# Fitting a Helical Minibinder to a Tfx Family Protein

The target is a Tfx family DNA-binding protein from Candidatus Hadarchaeia.

Target sequence: MIDPKTTHLTEKQLEILKMRIAGKSLSEIAKELHTSRANVSSIAKTAEENIKKSRNTLKLVEMIDWPIKIEAKAGSNIYEISEKVFHEADLKKIKISIDYSEVVRLITKFLGTSGLRRRKALKDFIIFVSGDGRVDVF

Starting minibinder, 86 residues: SKEKEKKRIEDEMVKVAKKAAPAQKPLNELVAEMEADPDVKKNLKKLRKTVLKINKDQEESGEDDEEADAALDRLYILKGELRRLN

Backbone model:
Amino acid sequence: MIDPKTTHLTEKQLEILKMRIAGKSLSEIAKELHTSRANVSSIAKTAEENIKKSRNTLKLVEMIDWPIKIEAKAGSNIYEISEKVFHEADLKKIKISIDYSEVVRLITKFLGTSGLRRRKALKDFIIFVSGDGRVDVF
Amino acid sequence: SKEKEKKRIEDEMVKVAKKAAPAQKPLNELVAEMEADPDVKKNLKKLRKTVLKINKDQEESGEDDEEADAALDRLYILKGELRRLN
């Protein structure tokens, strides 16, 4: 049993998350905790943000030591960056686990509709490749 | 097979380029060259140059052309896939 005090979640956040996982609605949780639905929603949202930040922290720390790190500035052509990913992997004799079109899709999914115009990224991003060929975008 | 997959990708590139060529003059020239000389390595080099020119022309004009954009994106994908097989 992990002690909540050693995590980024408060005891209240954890209590609400457990009820949500058990299938209770925000209204049901509010009634059980003698508080408003709005208050429950706010606490749940903060808890979800804390979980997301924790996942990102662990992901970033793992990827620091990955052998390939390709920084792409806003204005970069995402297809040319994808080709660079494979080129860098070839130089290091790393076989990328996904194909070219899947790398392109990973980039477009990260950028979203607001971060991409035609073939150009509208924000900075970084592509990491692990020694065993996994690819991720941050 | 690897050679059969290369042929499939090359045929698709020609098909996409022909469909978009009426709206994109540099693609007309590329299609003619690809049909006249099926040298894959030479054609990949020409395709890269042609795509860069079209991309630059779109940036300068600022015009929206969904058909041209879709064709260009498709050609970029096919180019990347073909390059991986070589």

The site on the target combines aromatic and nonpolar side chains (Y79, F86, Y100, V104), acidic ones (E80, E83, D90) and polar S101, all in helices. Target loops contribute N77, R118 and R119. All structures and outcomes here are computed rather than measured, and may be mistaken. Each design is made from, and compared with, the best one so far, called the working design.

## A binder loop and the face of helix 4

The first replacement is D to K at position 39, in a binder loop with no lasting contact with the target. The design ranks far better and becomes the working design. K39 makes no stable contact either. Binder N55 and Q58 lose their hydrogen bonds to the target's arginine loop, and binder E33 comes near the like charge of target E80. These contacts do not explain the gain.

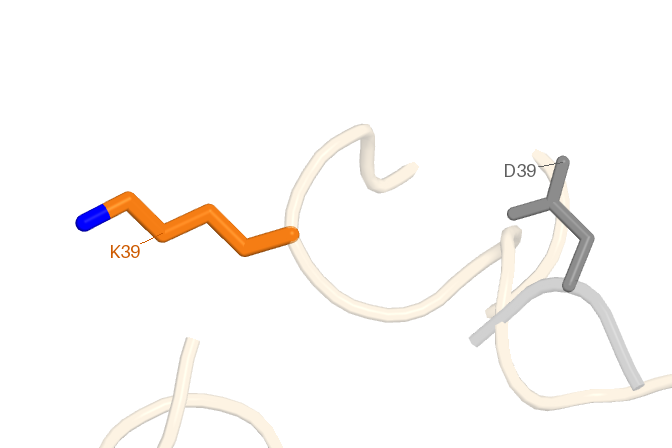
D to K at position 39, old side chain gray and new orange; target residues, blue in other close-ups, are too distant to draw. In every panel, a dashed line is a polar contact in that particular model; some don't hold up in repeat predictions, and the text doesn't count them.

Next come I to F at position 77 and R to I at position 84, both in binder helix 4. I77 rests against target Y79, S101 and V104, while R84 lies on target F86 and forms a salt bridge with D90. Computed binding falls sharply, and no reliable bound arrangement emerges. Crowding by the ring or loss of the charge pair could be responsible.

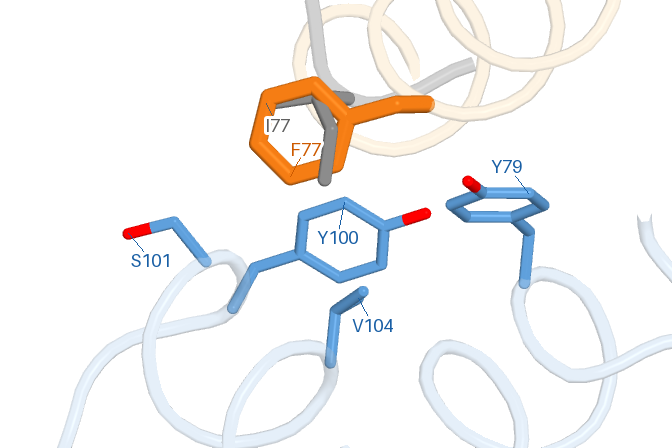
I to F at position 77, with target Y79, Y100, S101 and V104.

R to K at position 84 alters only the residue that meets target F86 and D90. The design ranks far worse, and its placement is uncertain. Lysine keeps the positive charge, so arginine's reach or its flat guanidinium group probably matters.

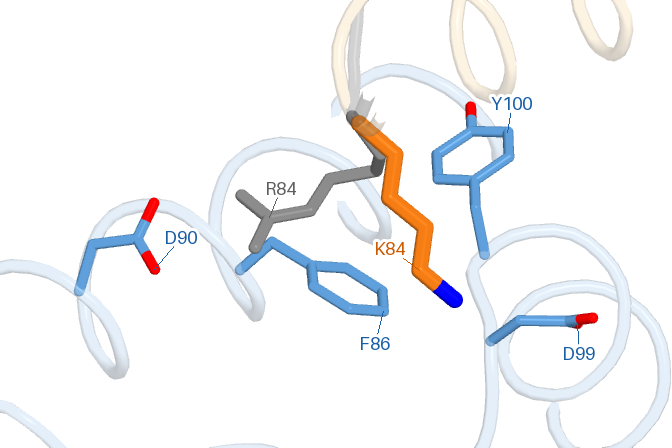
R to K at position 84, overlaid on the earlier pose, with target F86, D90, D99 and Y100.

Y to Q at position 76 replaces a helix 4 ring that lies against target Y79 and R119. The predicted effect is strongly negative. No dependable complex is modelled, perhaps because glutamine lacks the broad surface that suits aromatic and arginine neighbors.

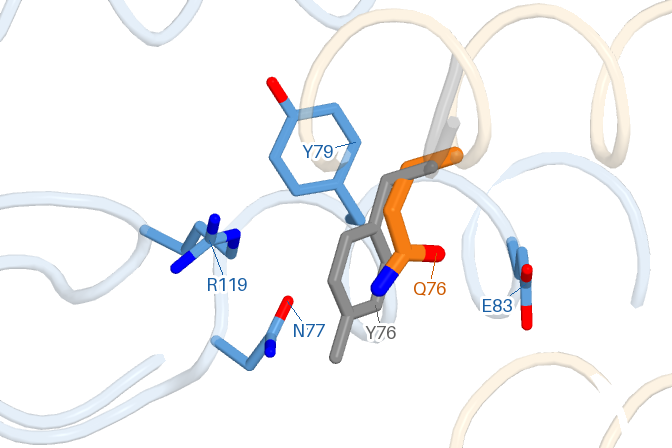
Y to Q at position 76, with target N77, Y79, E83 and R119.

Earlier in helix 4, D to E at position 69 is paired with L to W at position 72. D69 forms salt bridges with target R118 and R119 and a backbone hydrogen bond with R119, which L72 only grazes. The modelled interaction gets much weaker, with no clear docking position. Both side chains grow and may crowd the arginines, but their effects cannot be separated.

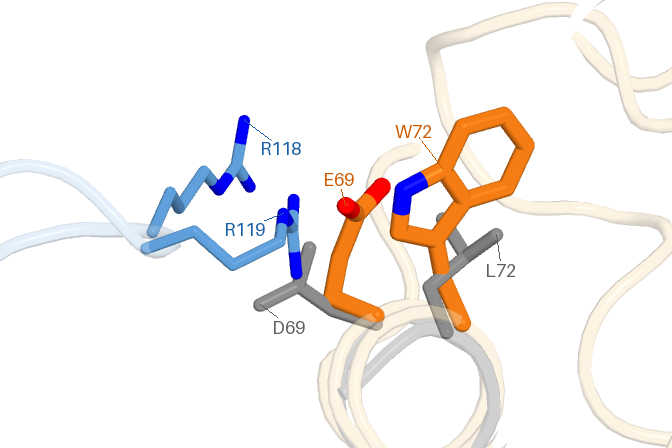
D to E at position 69 and L to W at position 72, overlaid on the earlier pose, with target R118 and R119.

T to V at position 50 removes a hydroxyl from a helix 3 residue that does not steadily engage the target. The ranking hardly moves, and T50 stays. Valine is equally uninvolved, which probably explains the tolerance.

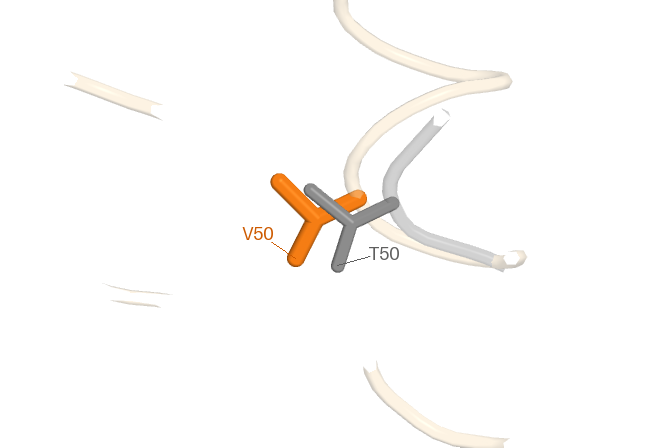
T to V at position 50, with no target residue near enough to draw.

Back in helix 4, I to M at position 77 accompanies E to R at position 81. I77 covers target Y79, S101 and V104, and E81 brushes Y100 and S101. Computed binding drops steeply, and the binder cannot be placed with confidence. The longer, oppositely charged side chain at 81 may fit poorly, though this pair does not isolate it.

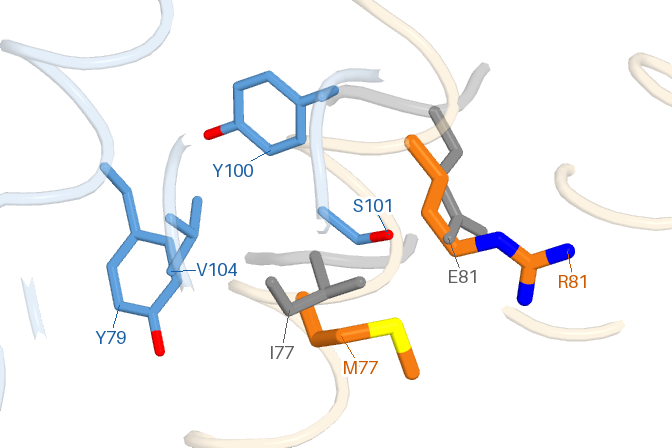
I to M at position 77 and E to R at position 81, overlaid on the earlier pose, with target Y79, Y100, S101 and V104.

## The target's arginine loop and neighboring helices

D to T at position 64 replaces a binder loop residue that pairs with target R118. The predicted effect is about neutral, so D64 remains. Threonine holds no regular contact, suggesting that this salt bridge contributes little.

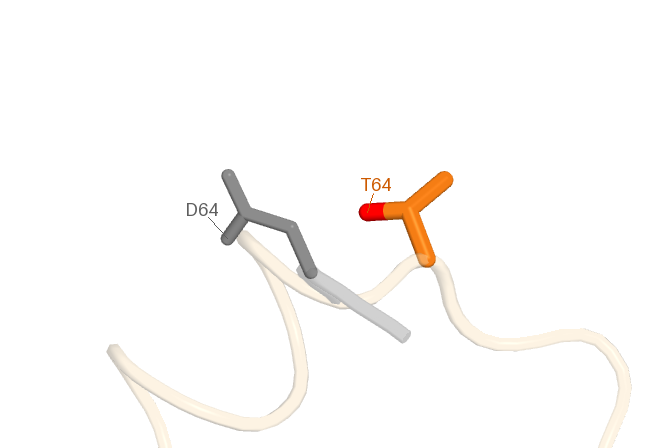
D to T at position 64, with the old binder overlaid on the new pose and no target residue within drawing range.

In binder helix 2, Q to N at position 24 comes with P to E at position 26. Neither original residue touches the target consistently. The design ranks better, and both replacements enter the working design. E26 forms a salt bridge with target R119, N24 stays out of steady contact, and binder D73 gains a hydrogen bond to target Y79. The new charge pair is a plausible cause, although the replacements arrive together.

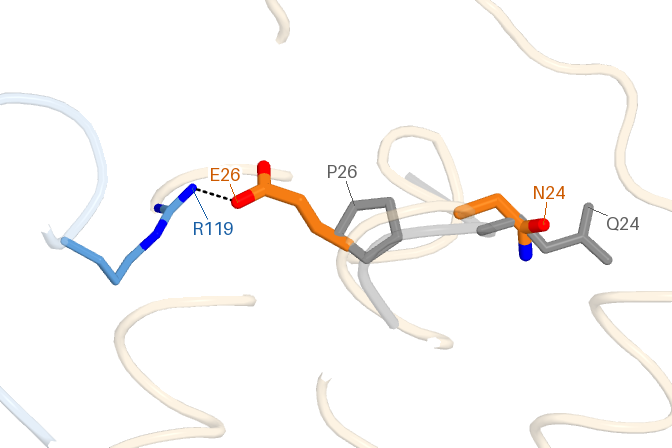
P to E at position 26 and Q to N at position 24, with target R119.

G to Q at position 80 adds a side chain where helix 4 just skims target Y100. The modelled interaction becomes far weaker, and no convincing complex results. Glycine probably allows a close approach that glutamine obstructs.

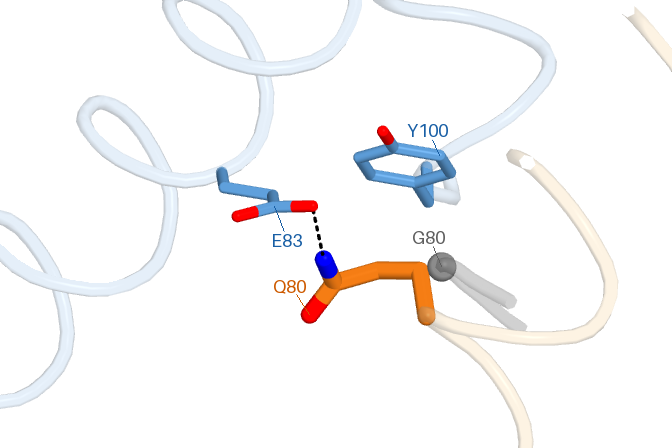
G to Q at position 80, with target E83 and Y100.

D to E at position 73 lengthens a helix 4 acid that leans on target Y79, hydrogen-bonds to it and pairs with R119. Computed binding goes down by a wide margin. E73 keeps the salt bridge but lies against R119 instead of Y79. Binder D69 loses its backbone hydrogen bond with R119, while binder E26 gains a bridge to target R118. The extra methylene group seems to upset a close fit that charge alone cannot maintain.

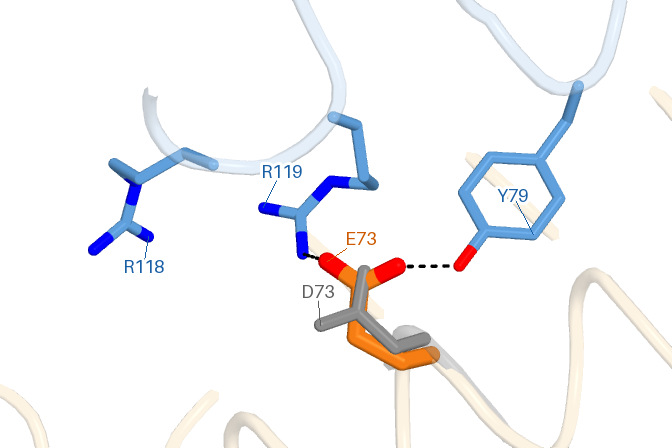
D to E at position 73, with target Y79, R118 and R119.

R to K at position 84 is now tried in the updated working design, where R84 still meets target F86 and D90. The predicted effect is strongly negative. K84 stays against F86 but loses the bridge to D90, and binder R83 settles against target E83. Arginine appears better able to serve the ring and the acid at once.

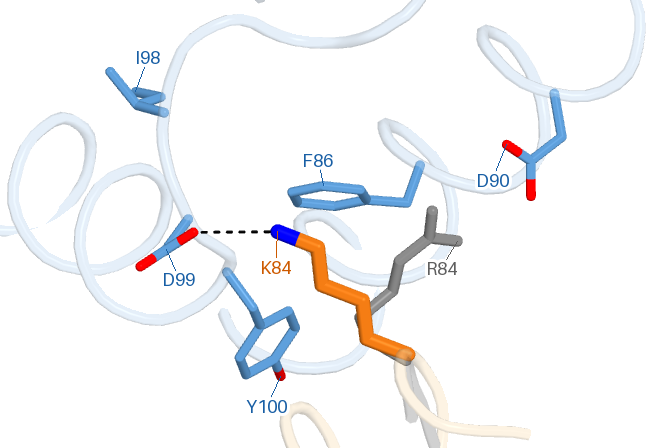
R to K at position 84, with target F86, D90, I98, D99 and Y100.

The next design combines D to V at position 64 with R to A at position 83. Binder D64 bridges to target R118, and binder R83, in helix 4, lightly touches target E83. It ranks about the same, and neither replacement is kept. V64 grazes R118, and A83 has no lasting contact. New salt bridges, from binder E26 to target R118 and binder K39 to target D90, may offset any loss.

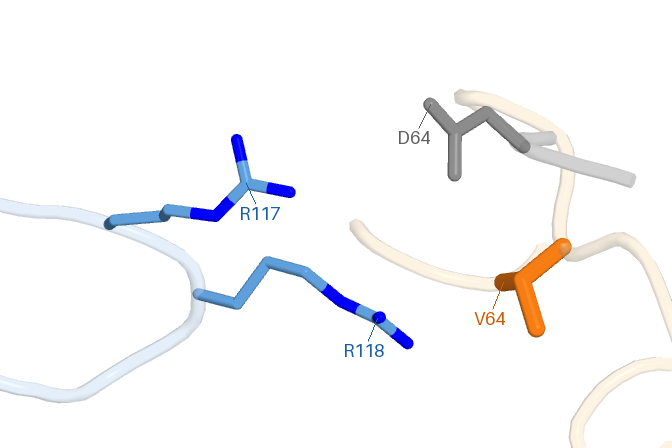
D to V at position 64, with target R117 and R118.

E to N at position 26 puts a shorter, neutral amide in place of the acid paired with target R119. The modelled interaction weakens greatly. N26 scarcely reaches R119, and binder D73 loses its hydrogen bond to target Y79. With N24 still present, this points to E26 as the likely source of the earlier gain.

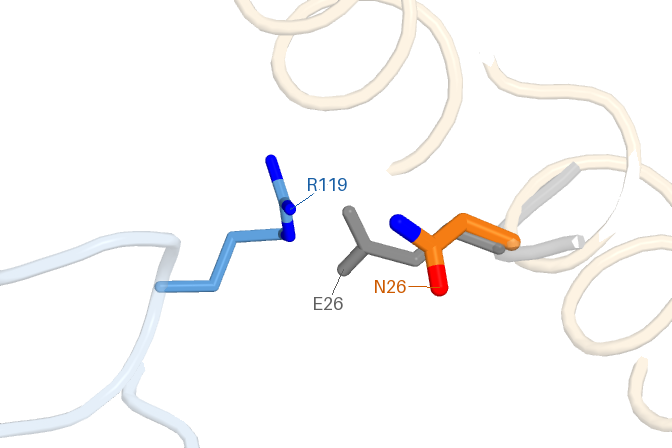
E to N at position 26, with target R119.

## The surface around target Y79

D to L at position 73 is combined with I to A at position 77. Both original residues touch target Y79; D73 also pairs with R119, and I77 reaches S101 and V104. The design ranks far worse and has no trustworthy bound model. Lost polar contacts at 73, reduced packing at 77, or both could account for this.

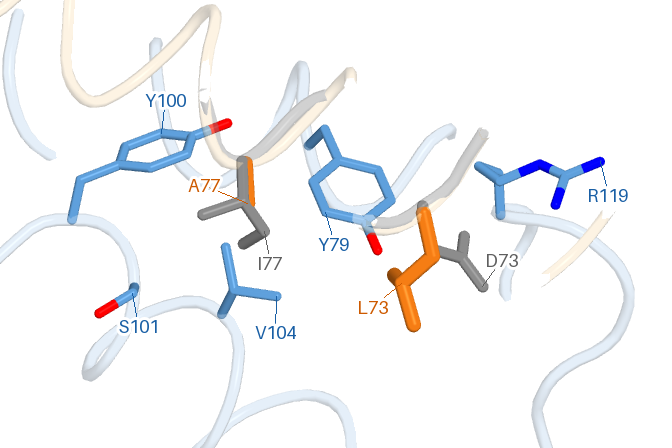
D to L at position 73 and I to A at position 77, overlaid on the earlier pose, with target Y79, Y100, S101, V104 and R119.

D to W at position 69 and D to F at position 73 replace acids that between them engage target Y79, R118 and R119. Computed binding goes far down, leaving the geometry unresolved. Rings can stack on arginine, but here they apparently cannot substitute for compact negative charges.

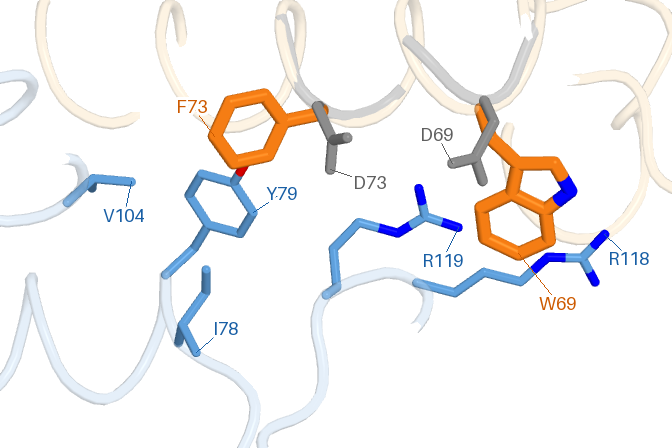
D to W at position 69 and D to F at position 73, overlaid on the earlier pose, with target I78, Y79, V104, R118 and R119.

E to R at position 33, in helix 2, comes with I to M at position 77. E33 sits near the like-charged target E80, and I77 lies on target Y79, S101 and V104. The modelled interaction gets stronger, and the working design takes both replacements. R33 forms a salt bridge with E80, while M77 extends its packing to target Y100. Binder R83 rests against target E83, though binder D37 also nears that acid and D73 loses its hydrogen bond to Y79. Turning repulsion into attraction probably helps, as may methionine's flexibility, but neither is tested alone. The result also casts suspicion on R81 in the earlier design containing M77.

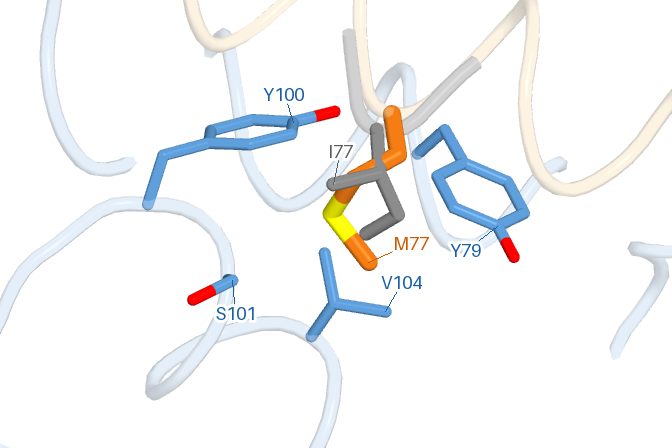
I to M at position 77, with target Y79, Y100, S101 and V104.

E to N at position 63, in a binder loop, accompanies E to T at position 81. E63 makes glancing contact with target R118, as E81 does with Y100 and S101. Computed binding is essentially unchanged, and the working design stands. N63 forms a backbone hydrogen bond with R118 and T81 brushes Y100, apparently minor adjustments at the rim.

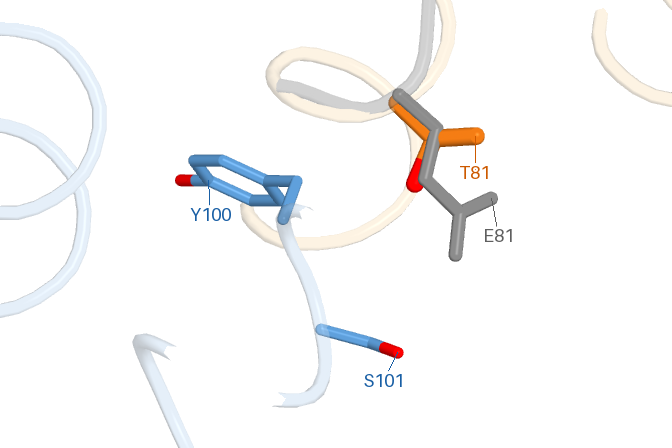
E to T at position 81, with target Y100 and S101.

## The whole interface

The best design carries N24, E26, R33, K39 and M77. It ranks far better than the start, and its interface is predicted with confidence.

Final sequence: SKEKEKKRIEDEMVKVAKKAAPANKELNELVARMEADPKVKKNLKKLRKTVLKINKDQEESGEDDEEADAALDRLYMLKGELRRLN

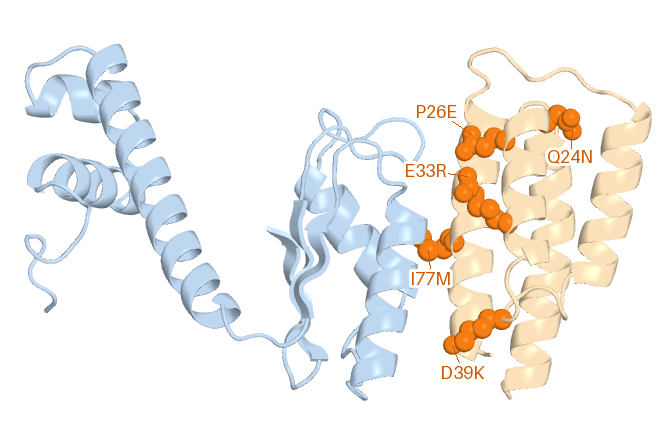
The final complex, with the target pale blue, the binder pale orange and side chains that differ from the start as orange spheres.

The predictions favor a binder that surrounds target R119 with acids: E26, D69 and the short D73. Along helix 4, they favor an aromatic Y76 against target Y79 and R119, a nonpolar M or I at 77, a small G80, and R84 spanning target F86 and D90. Binder R33 complements target E80, and K39 is favored for reasons the contacts leave unclear.

Binder positions 50, 63, 64 and 83 tolerate the replacements tried, and 81 accepts threonine. The predictions argue against lengthening D73 or exchanging E26 for asparagine, Y76 or G80 for glutamine, or R84 for lysine. Paired replacements also caution against bulky residues at 69, 72 and 73 and arginine at 81. At the central charged positions, this target appears to need the matching length and shape as well as the matching charge.